Fitting a minibinder to the ribosomal silencing factor RsfS

This site on RsfS mixes oily and aromatic side chains with charged groups and loop backbone. A binder has to cover the greasy parts without stranding the polar ones, and ours attempts it with three helices and 63 residues.

Target: MAATARAIDLARAAAAAAQDKLATDVMAIDVSDQLALTDVFVIASAESERQVSAVVDAVEERLHELQAKPIRREGQREGRWVLLDFGDIVVHVQHEEDREFYALERLWRDCPPIDLDEA

Starting binder: QSAPELFLELMVAYRNFPKLAKKKGLSESLRKKVKNIAKEALEKGASTWKKAAEDIEKIIKAV

Predicted complex (target, then binder):
């Protein structure tokens, strides 16, 4: 099944918030055919742990304005890879070294991307 | 091992399951079983992700 309109709206808002904080390599992937609970993964990179934190905060603030609150946050203690689970979408904010090393998006190459340029 | 690293471990097991089991065939009931393991782990949170990955890996070895 395709991602819901709500999940796409949240994903685009999260991506825009990350880009406003100068995150790089921002992408969104429609994983709804593969996962039952989550429609979209958003992945963003940042150059430092401080910037990772700034991107995380911006994403949470922006999605809060859209009535979405995180169900869980993981990885904040280490600050290099933070996972924000909003239910309909999951946002991954990674230090660029971890983005390159783990290459999380490769697991989802067969899934459709969500176009972030249509904002 | 951080929680996001355990998330990746679970997703690797889940996404690679069809490829690693393809010699043995893959029934719809087995695909549903693996999908449900991943779904329940994602619902329950990071404390379950390592075991869920291990459970999927055991299913792969048994197939």

Nothing here is measured: structures and binding effects alike are computed predictions. Every swap is in the binder, and each variant is compared with the parent sequence, the best design so far.

1. Y14D/E43D/K44L. Y14 lies against target Q34 and L35, hydrogen-bonding to Q34's backbone. E43 touches target L37 and bonds through its backbone to R72, which K44 only grazes. True or false: variant and parent bind about equally? Prediction: false; the variant binds far worse. No reliable pose emerges, and the swaps cannot be separated here.

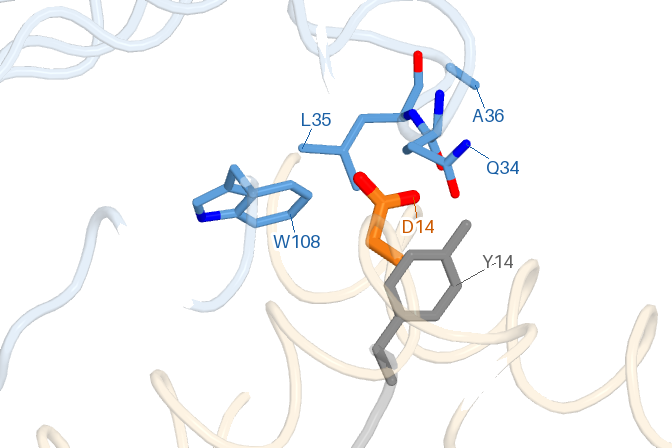
Y14D, laid onto the parent's pose, near target Q34, L35 and W108, with the old side chain gray, the new one orange and target residues blue. Dashes in these pictures mark polar contacts in a single prediction; the description keeps to bonds found in a majority of the models.

2. Does E43D alone, shortening that neighbor of target L37, improve or spoil binding? Prediction: it spoils it badly. The backbone bond to target R72 survives, but the L37 contact goes, and binder R15 stops packing against target L107. Aspartate may simply be too short.

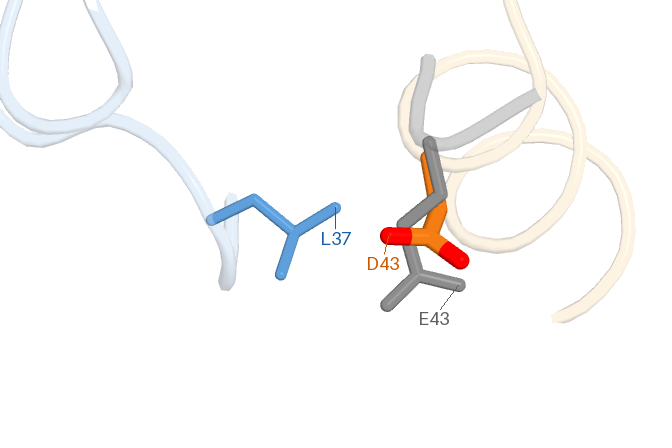
E43D beside target L37.

3. L8N/L42Y/E43I. Besides changing E43, this replaces L8, which rests on target W81 and Y102, and L42, whose backbone bonds to target R72. Is the variant a poorer binder? Prediction: yes, poorer. Y42 gains target L37 and a hydrogen bond to D85, but N8 loses Y102 and I43 loses L37. The losses seem to outweigh the gains.

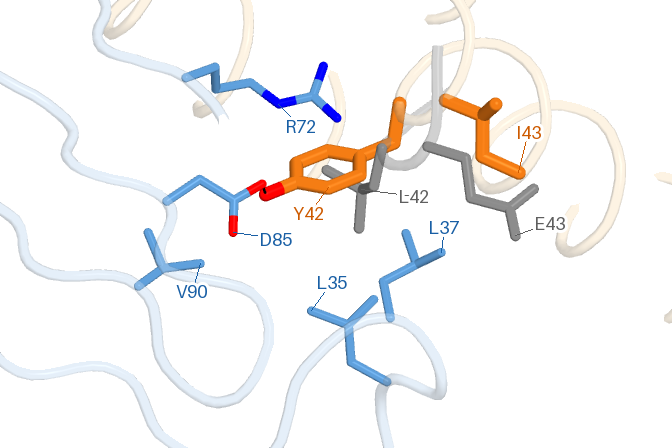
L42Y and E43I among target L37, R72 and D85.

4. L8I puts an isomer in place of the leucine on target W81 and Y102. The two bind about equally: true or false? Prediction: false; the variant binds far worse, with no dependable pose. Isoleucine branches next to the backbone, which may fit this spot poorly.

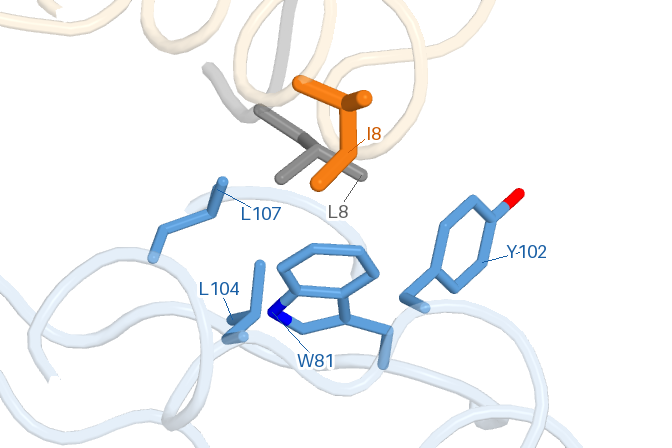
L8I near target W81, Y102, L104 and L107.

5. W49Y alters the third helix, where tryptophan covers target E74 and L83. Does it help or hurt binding? Prediction: it hurts greatly. The binder finds no convincing placement, perhaps because the smaller ring covers too little of these strands.

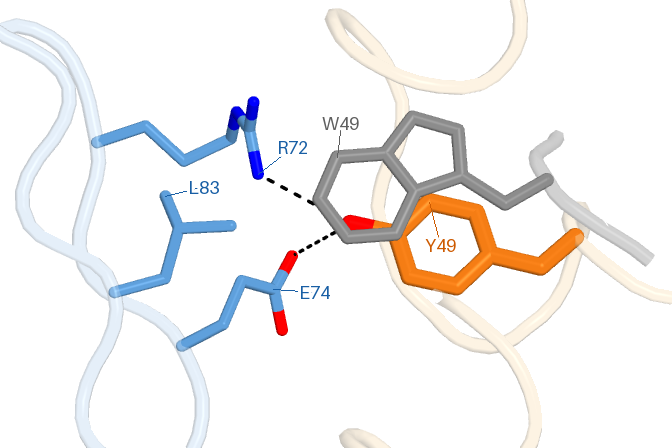
W49Y beside target R72, E74 and L83.

6. F7Y/R15Q/K33E. F7 sits on target F41, L83 and H92. R15 hydrogen-bonds to target Q34 and L107's backbone, leans on W108 and pairs with D110, while K33 has no lasting contact. Is this a weaker binder? Prediction: yes, much weaker. The pose is uncertain, and changing either well-connected residue could be responsible.

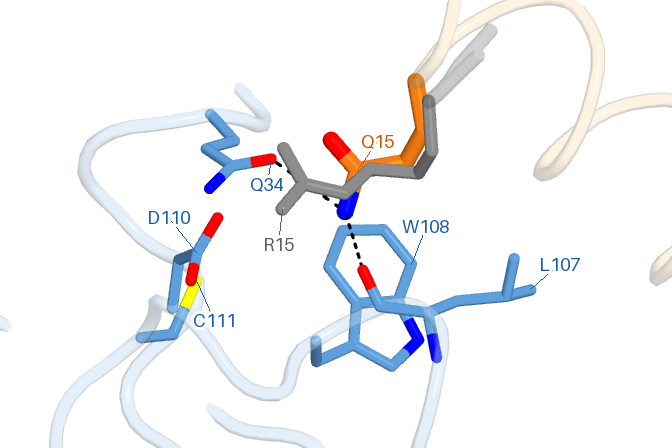
R15Q near target Q34, L107, W108 and D110.

7. L8M offers target W81 and Y102 an unbranched side chain. True or false: binding stays about the same? Prediction: true. M8 keeps both partners and adds target L104 and L107, while binder E5 stops packing on Y102, possibly offsetting the gain. The parent stays.

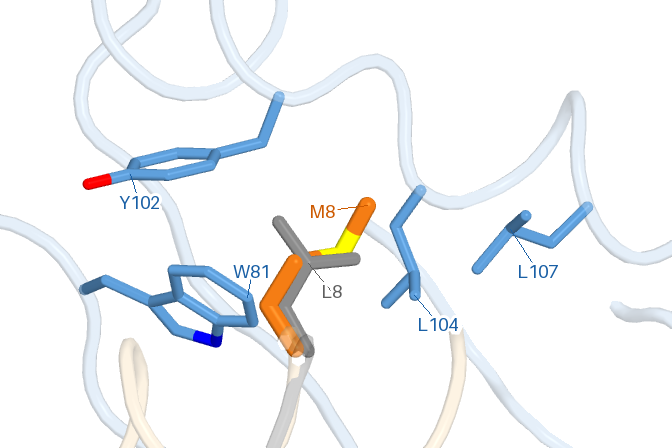
M8 replacing L8 among target W81, Y102, L104 and L107.

8. P18N replaces a first-helix proline that has no steady partner on the target. Does it improve or spoil binding? Prediction: it improves it greatly. N18 hydrogen-bonds to the backbone of target Q34 as binder Y14 gives up that bond. Nearby packing shifts too, with L8 trading target Y102 for L104. Removing proline may also relax the helix. This variant becomes the parent.

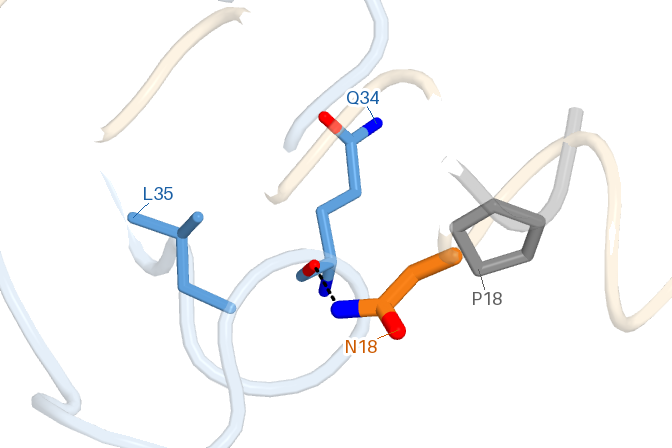
P18N beside target Q34 and L35, with the old binder laid onto the new pose.

9. A38Y enlarges a second-helix alanine that just brushes target L37. Is the variant a poorer binder? Prediction: yes, poorer. Y38 reaches target A36, but binder Y14 and K35 both lose L37, suggesting that the ring crowds this loop.

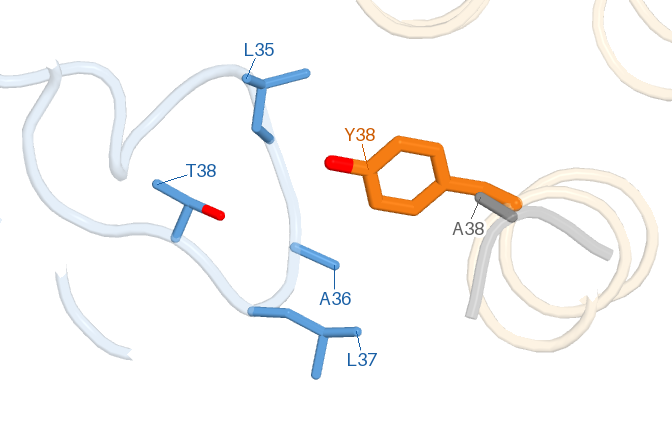
A38Y near target L35, A36, L37 and T38.

10. L8V/K22S/L42F. In this parent, L8 touches target W81, L104 and L107, K22 forms a salt bridge with target D33, and L42 bonds through its backbone to R72. True or false: the variant matches the parent? Prediction: false; it binds far worse. F42 picks up L37, but V8 loses L107 and S22 leaves D33. Either loss could contribute.

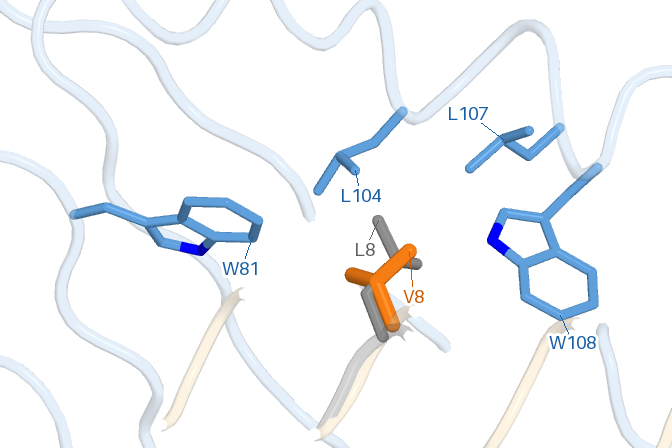
L8V among target W81, L104, L107 and W108.

11. Does L8A, trimming the leucine on target W81, L104 and L107 to a methyl group, help or hurt binding? Prediction: it hurts greatly. A8 holds no steady contact, so this hydrophobic patch appears to need a longer side chain.

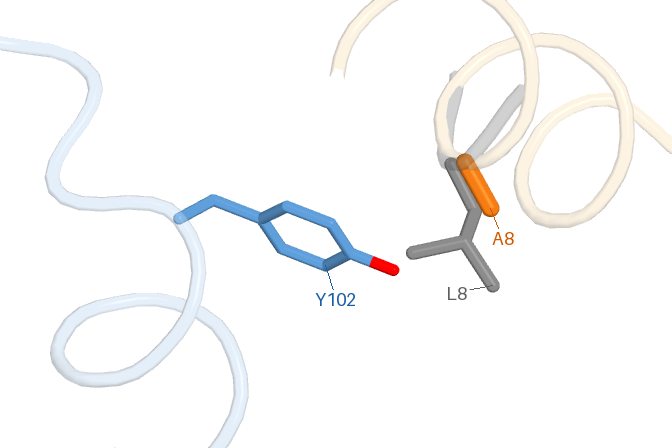
L8A with target Y102, the old binder laid onto the new pose.

12. Y14S removes a ring that now rests on target L35 and L37. Is this a weaker binder? Prediction: no, a stronger one. S14 only skims target Q34 and L35, but binder M11 takes over target F41 from F7, and binder K35 reaches target A36. Less bulk may let the neighbors settle. The swap is carried forward.

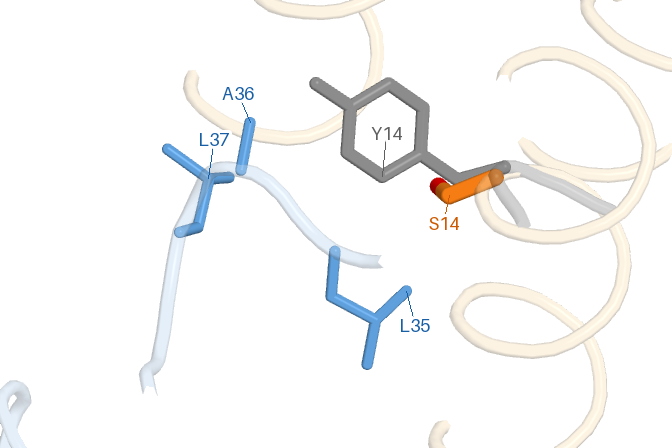
Y14S beside target L35, A36 and L37.

13. P4M changes the proline nestled against target E74, G75 and W81. Variant and parent bind about equally: true or false? Prediction: false; the variant binds far worse and has no trustworthy pose. Proline's compact ring probably suits both this close approach and the start of a helix.

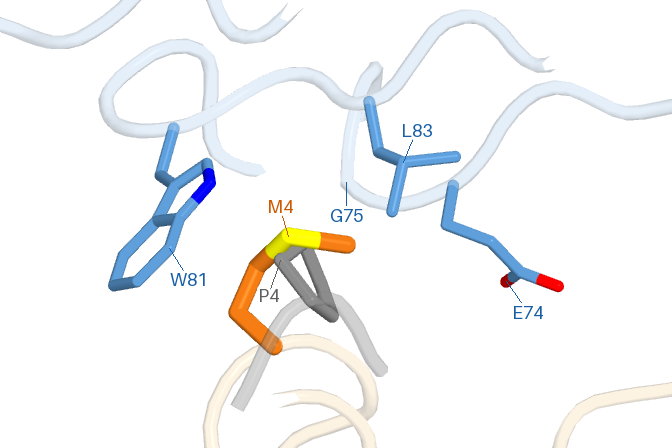
P4M near target E74, G75, W81 and L83.

14. L42D puts an acid where the binder's backbone bonds to target R72. Does it improve or spoil binding? Prediction: it spoils it badly. D42 forms a salt bridge with R72 but also sits near the target's negative D85, and binder K35 and K39 lose target L37. Repulsion and lost packing may cost more than the bridge earns.

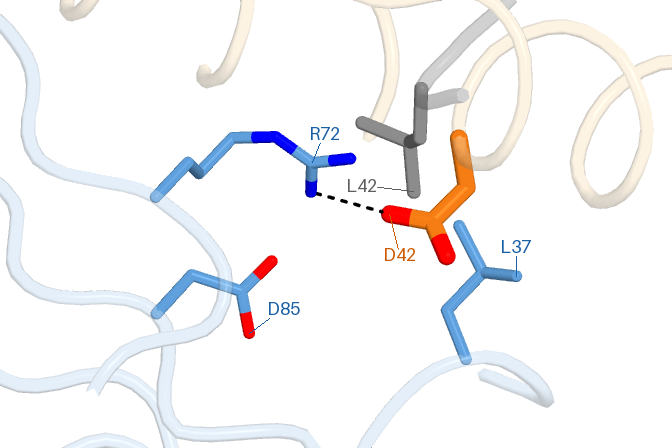
L42D among target L37, R72 and D85.

15. N18Q lengthens the amide that touches target Q34 and bonds to its backbone. Is the variant a poorer binder? Prediction: no, an equivalent one. Q18 keeps the packing without the hydrogen bond, so removing proline may have mattered more than adding that bond. N18 stays.

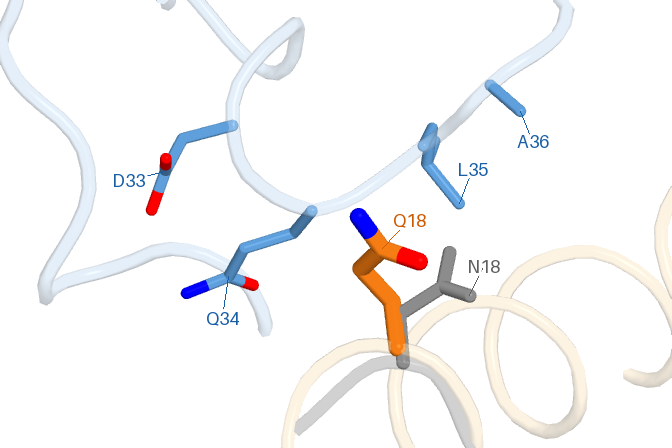
N18Q near target D33, Q34, L35 and A36.

16. P4R/L42K/W49Y. P4 sits on target E74, G75 and W81, L42 bonds to target R72, and W49 now covers R72 and E74. True or false: binding is about unchanged? Prediction: false; it is far worse. R4 and K42 form salt bridges with target E78 and D85, and Y49 hydrogen-bonds to E74, yet binder F7 loses target H92. New polar links apparently cannot replace the original fit, and W49Y was already damaging alone.

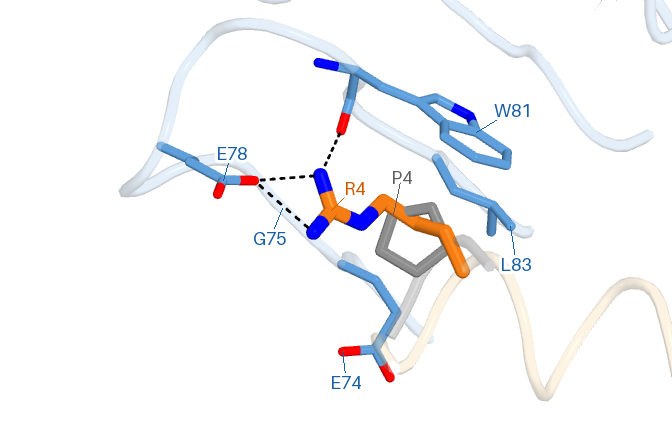
P4R among target E74, G75, E78, W81 and L83.

17. F7L replaces the ring lying across target L83, V90 and H92. Does it help or hurt binding? Prediction: it hurts greatly. L7 retains only L83, suggesting that it takes a broad, flat side chain to span these strands.

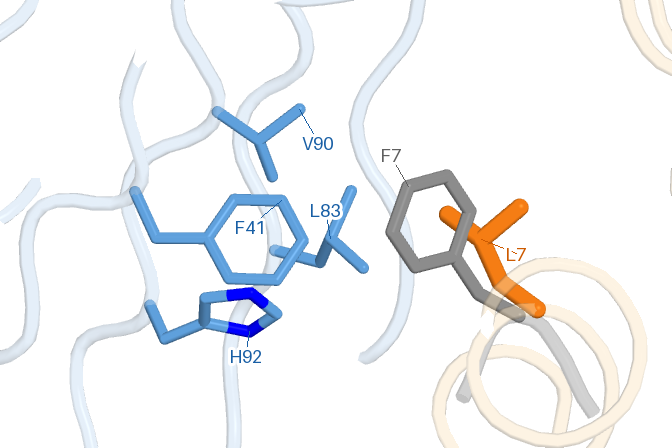
F7L near target F41, L83, V90 and H92.

18. K22W replaces the lysine that pairs with target D33 and bonds to its backbone. Is this a weaker binder? Prediction: yes, weaker. W22 finds no lasting partner, so the likely cost is a polar link lost with nothing in return.

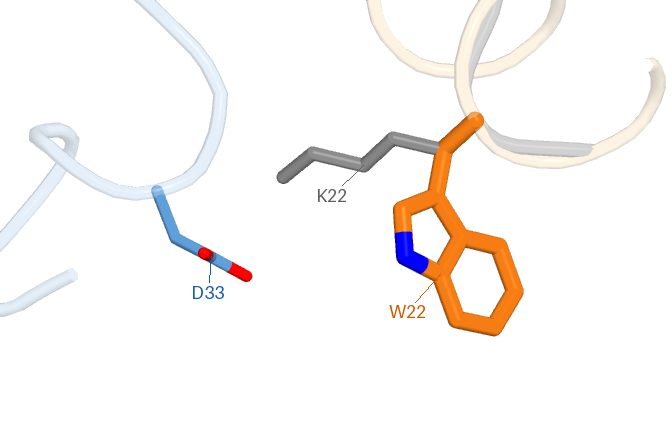
K22W beside target D33.

19. L8M/K35Y/E40N. L8 touches target W81, L104 and L107, K35 rests on target A36 and L37, and E40 has no steady contact. True or false: variant and parent bind about equally? Prediction: false; the variant binds better. M8 keeps W81 and L104 and trades L107 for F41 and W108. Y35 keeps the lysine's partners, N40 stays free, and binder M11, A38 and L42 close onto L37 as K39 leaves it. Fuller packing may explain the gain, but no single swap can claim it, and L8M alone was neutral in an earlier parent. All three are kept.

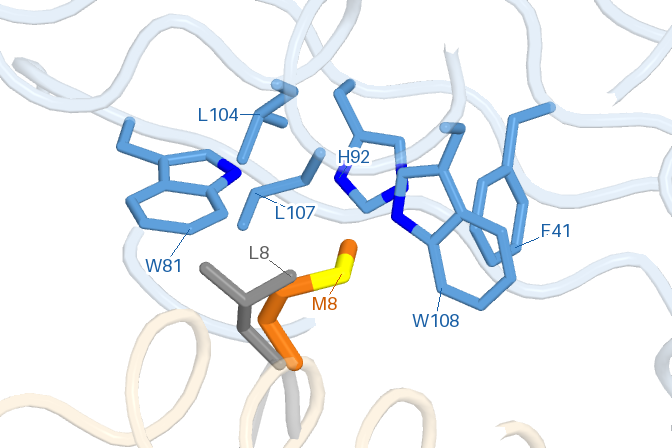
L8M among target F41, W81, L104 and W108.

The best design carries L8M/Y14S/P18N/K35Y/E40N and is predicted to bind far better than the start, with a confidently modelled interface.

Final binder: QSAPELFMELMVASRNFNKLAKKKGLSESLRKKVYNIAKNALEKGASTWKKAAEDIEKIIKAV

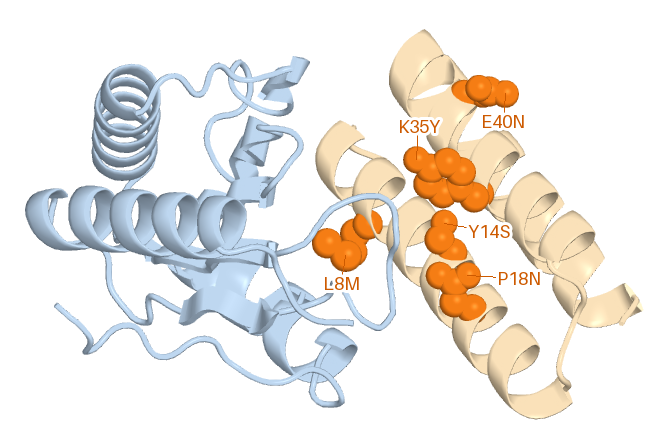
The final complex, with the target pale blue, the binder pale orange and side chains that differ from the start as orange spheres.

So what does RsfS want? The predictions favor a close hydrophobic fit along the binder's first helix: proline at 4 against target G75 and W81, phenylalanine at 7 across L83, V90 and H92, and leucine or methionine at 8 reaching W81 and L104. Binder M11 and R15 add cover over target W108, though neither was tested alone. Near the target's Q34 loop, the models prefer serine to tyrosine at 14, an amide to proline at 18, and lysine to tryptophan at 22. On the other helices they favor a small residue at 38, leucine at 42, glutamate at 43 and tryptophan at 49.

They disfavor short or beta-branched side chains at 8, shrinking the rings at 7 and 49, crowding target L37, and placing an acid beside target D85. In these models, a new salt bridge does not make up for disturbed packing.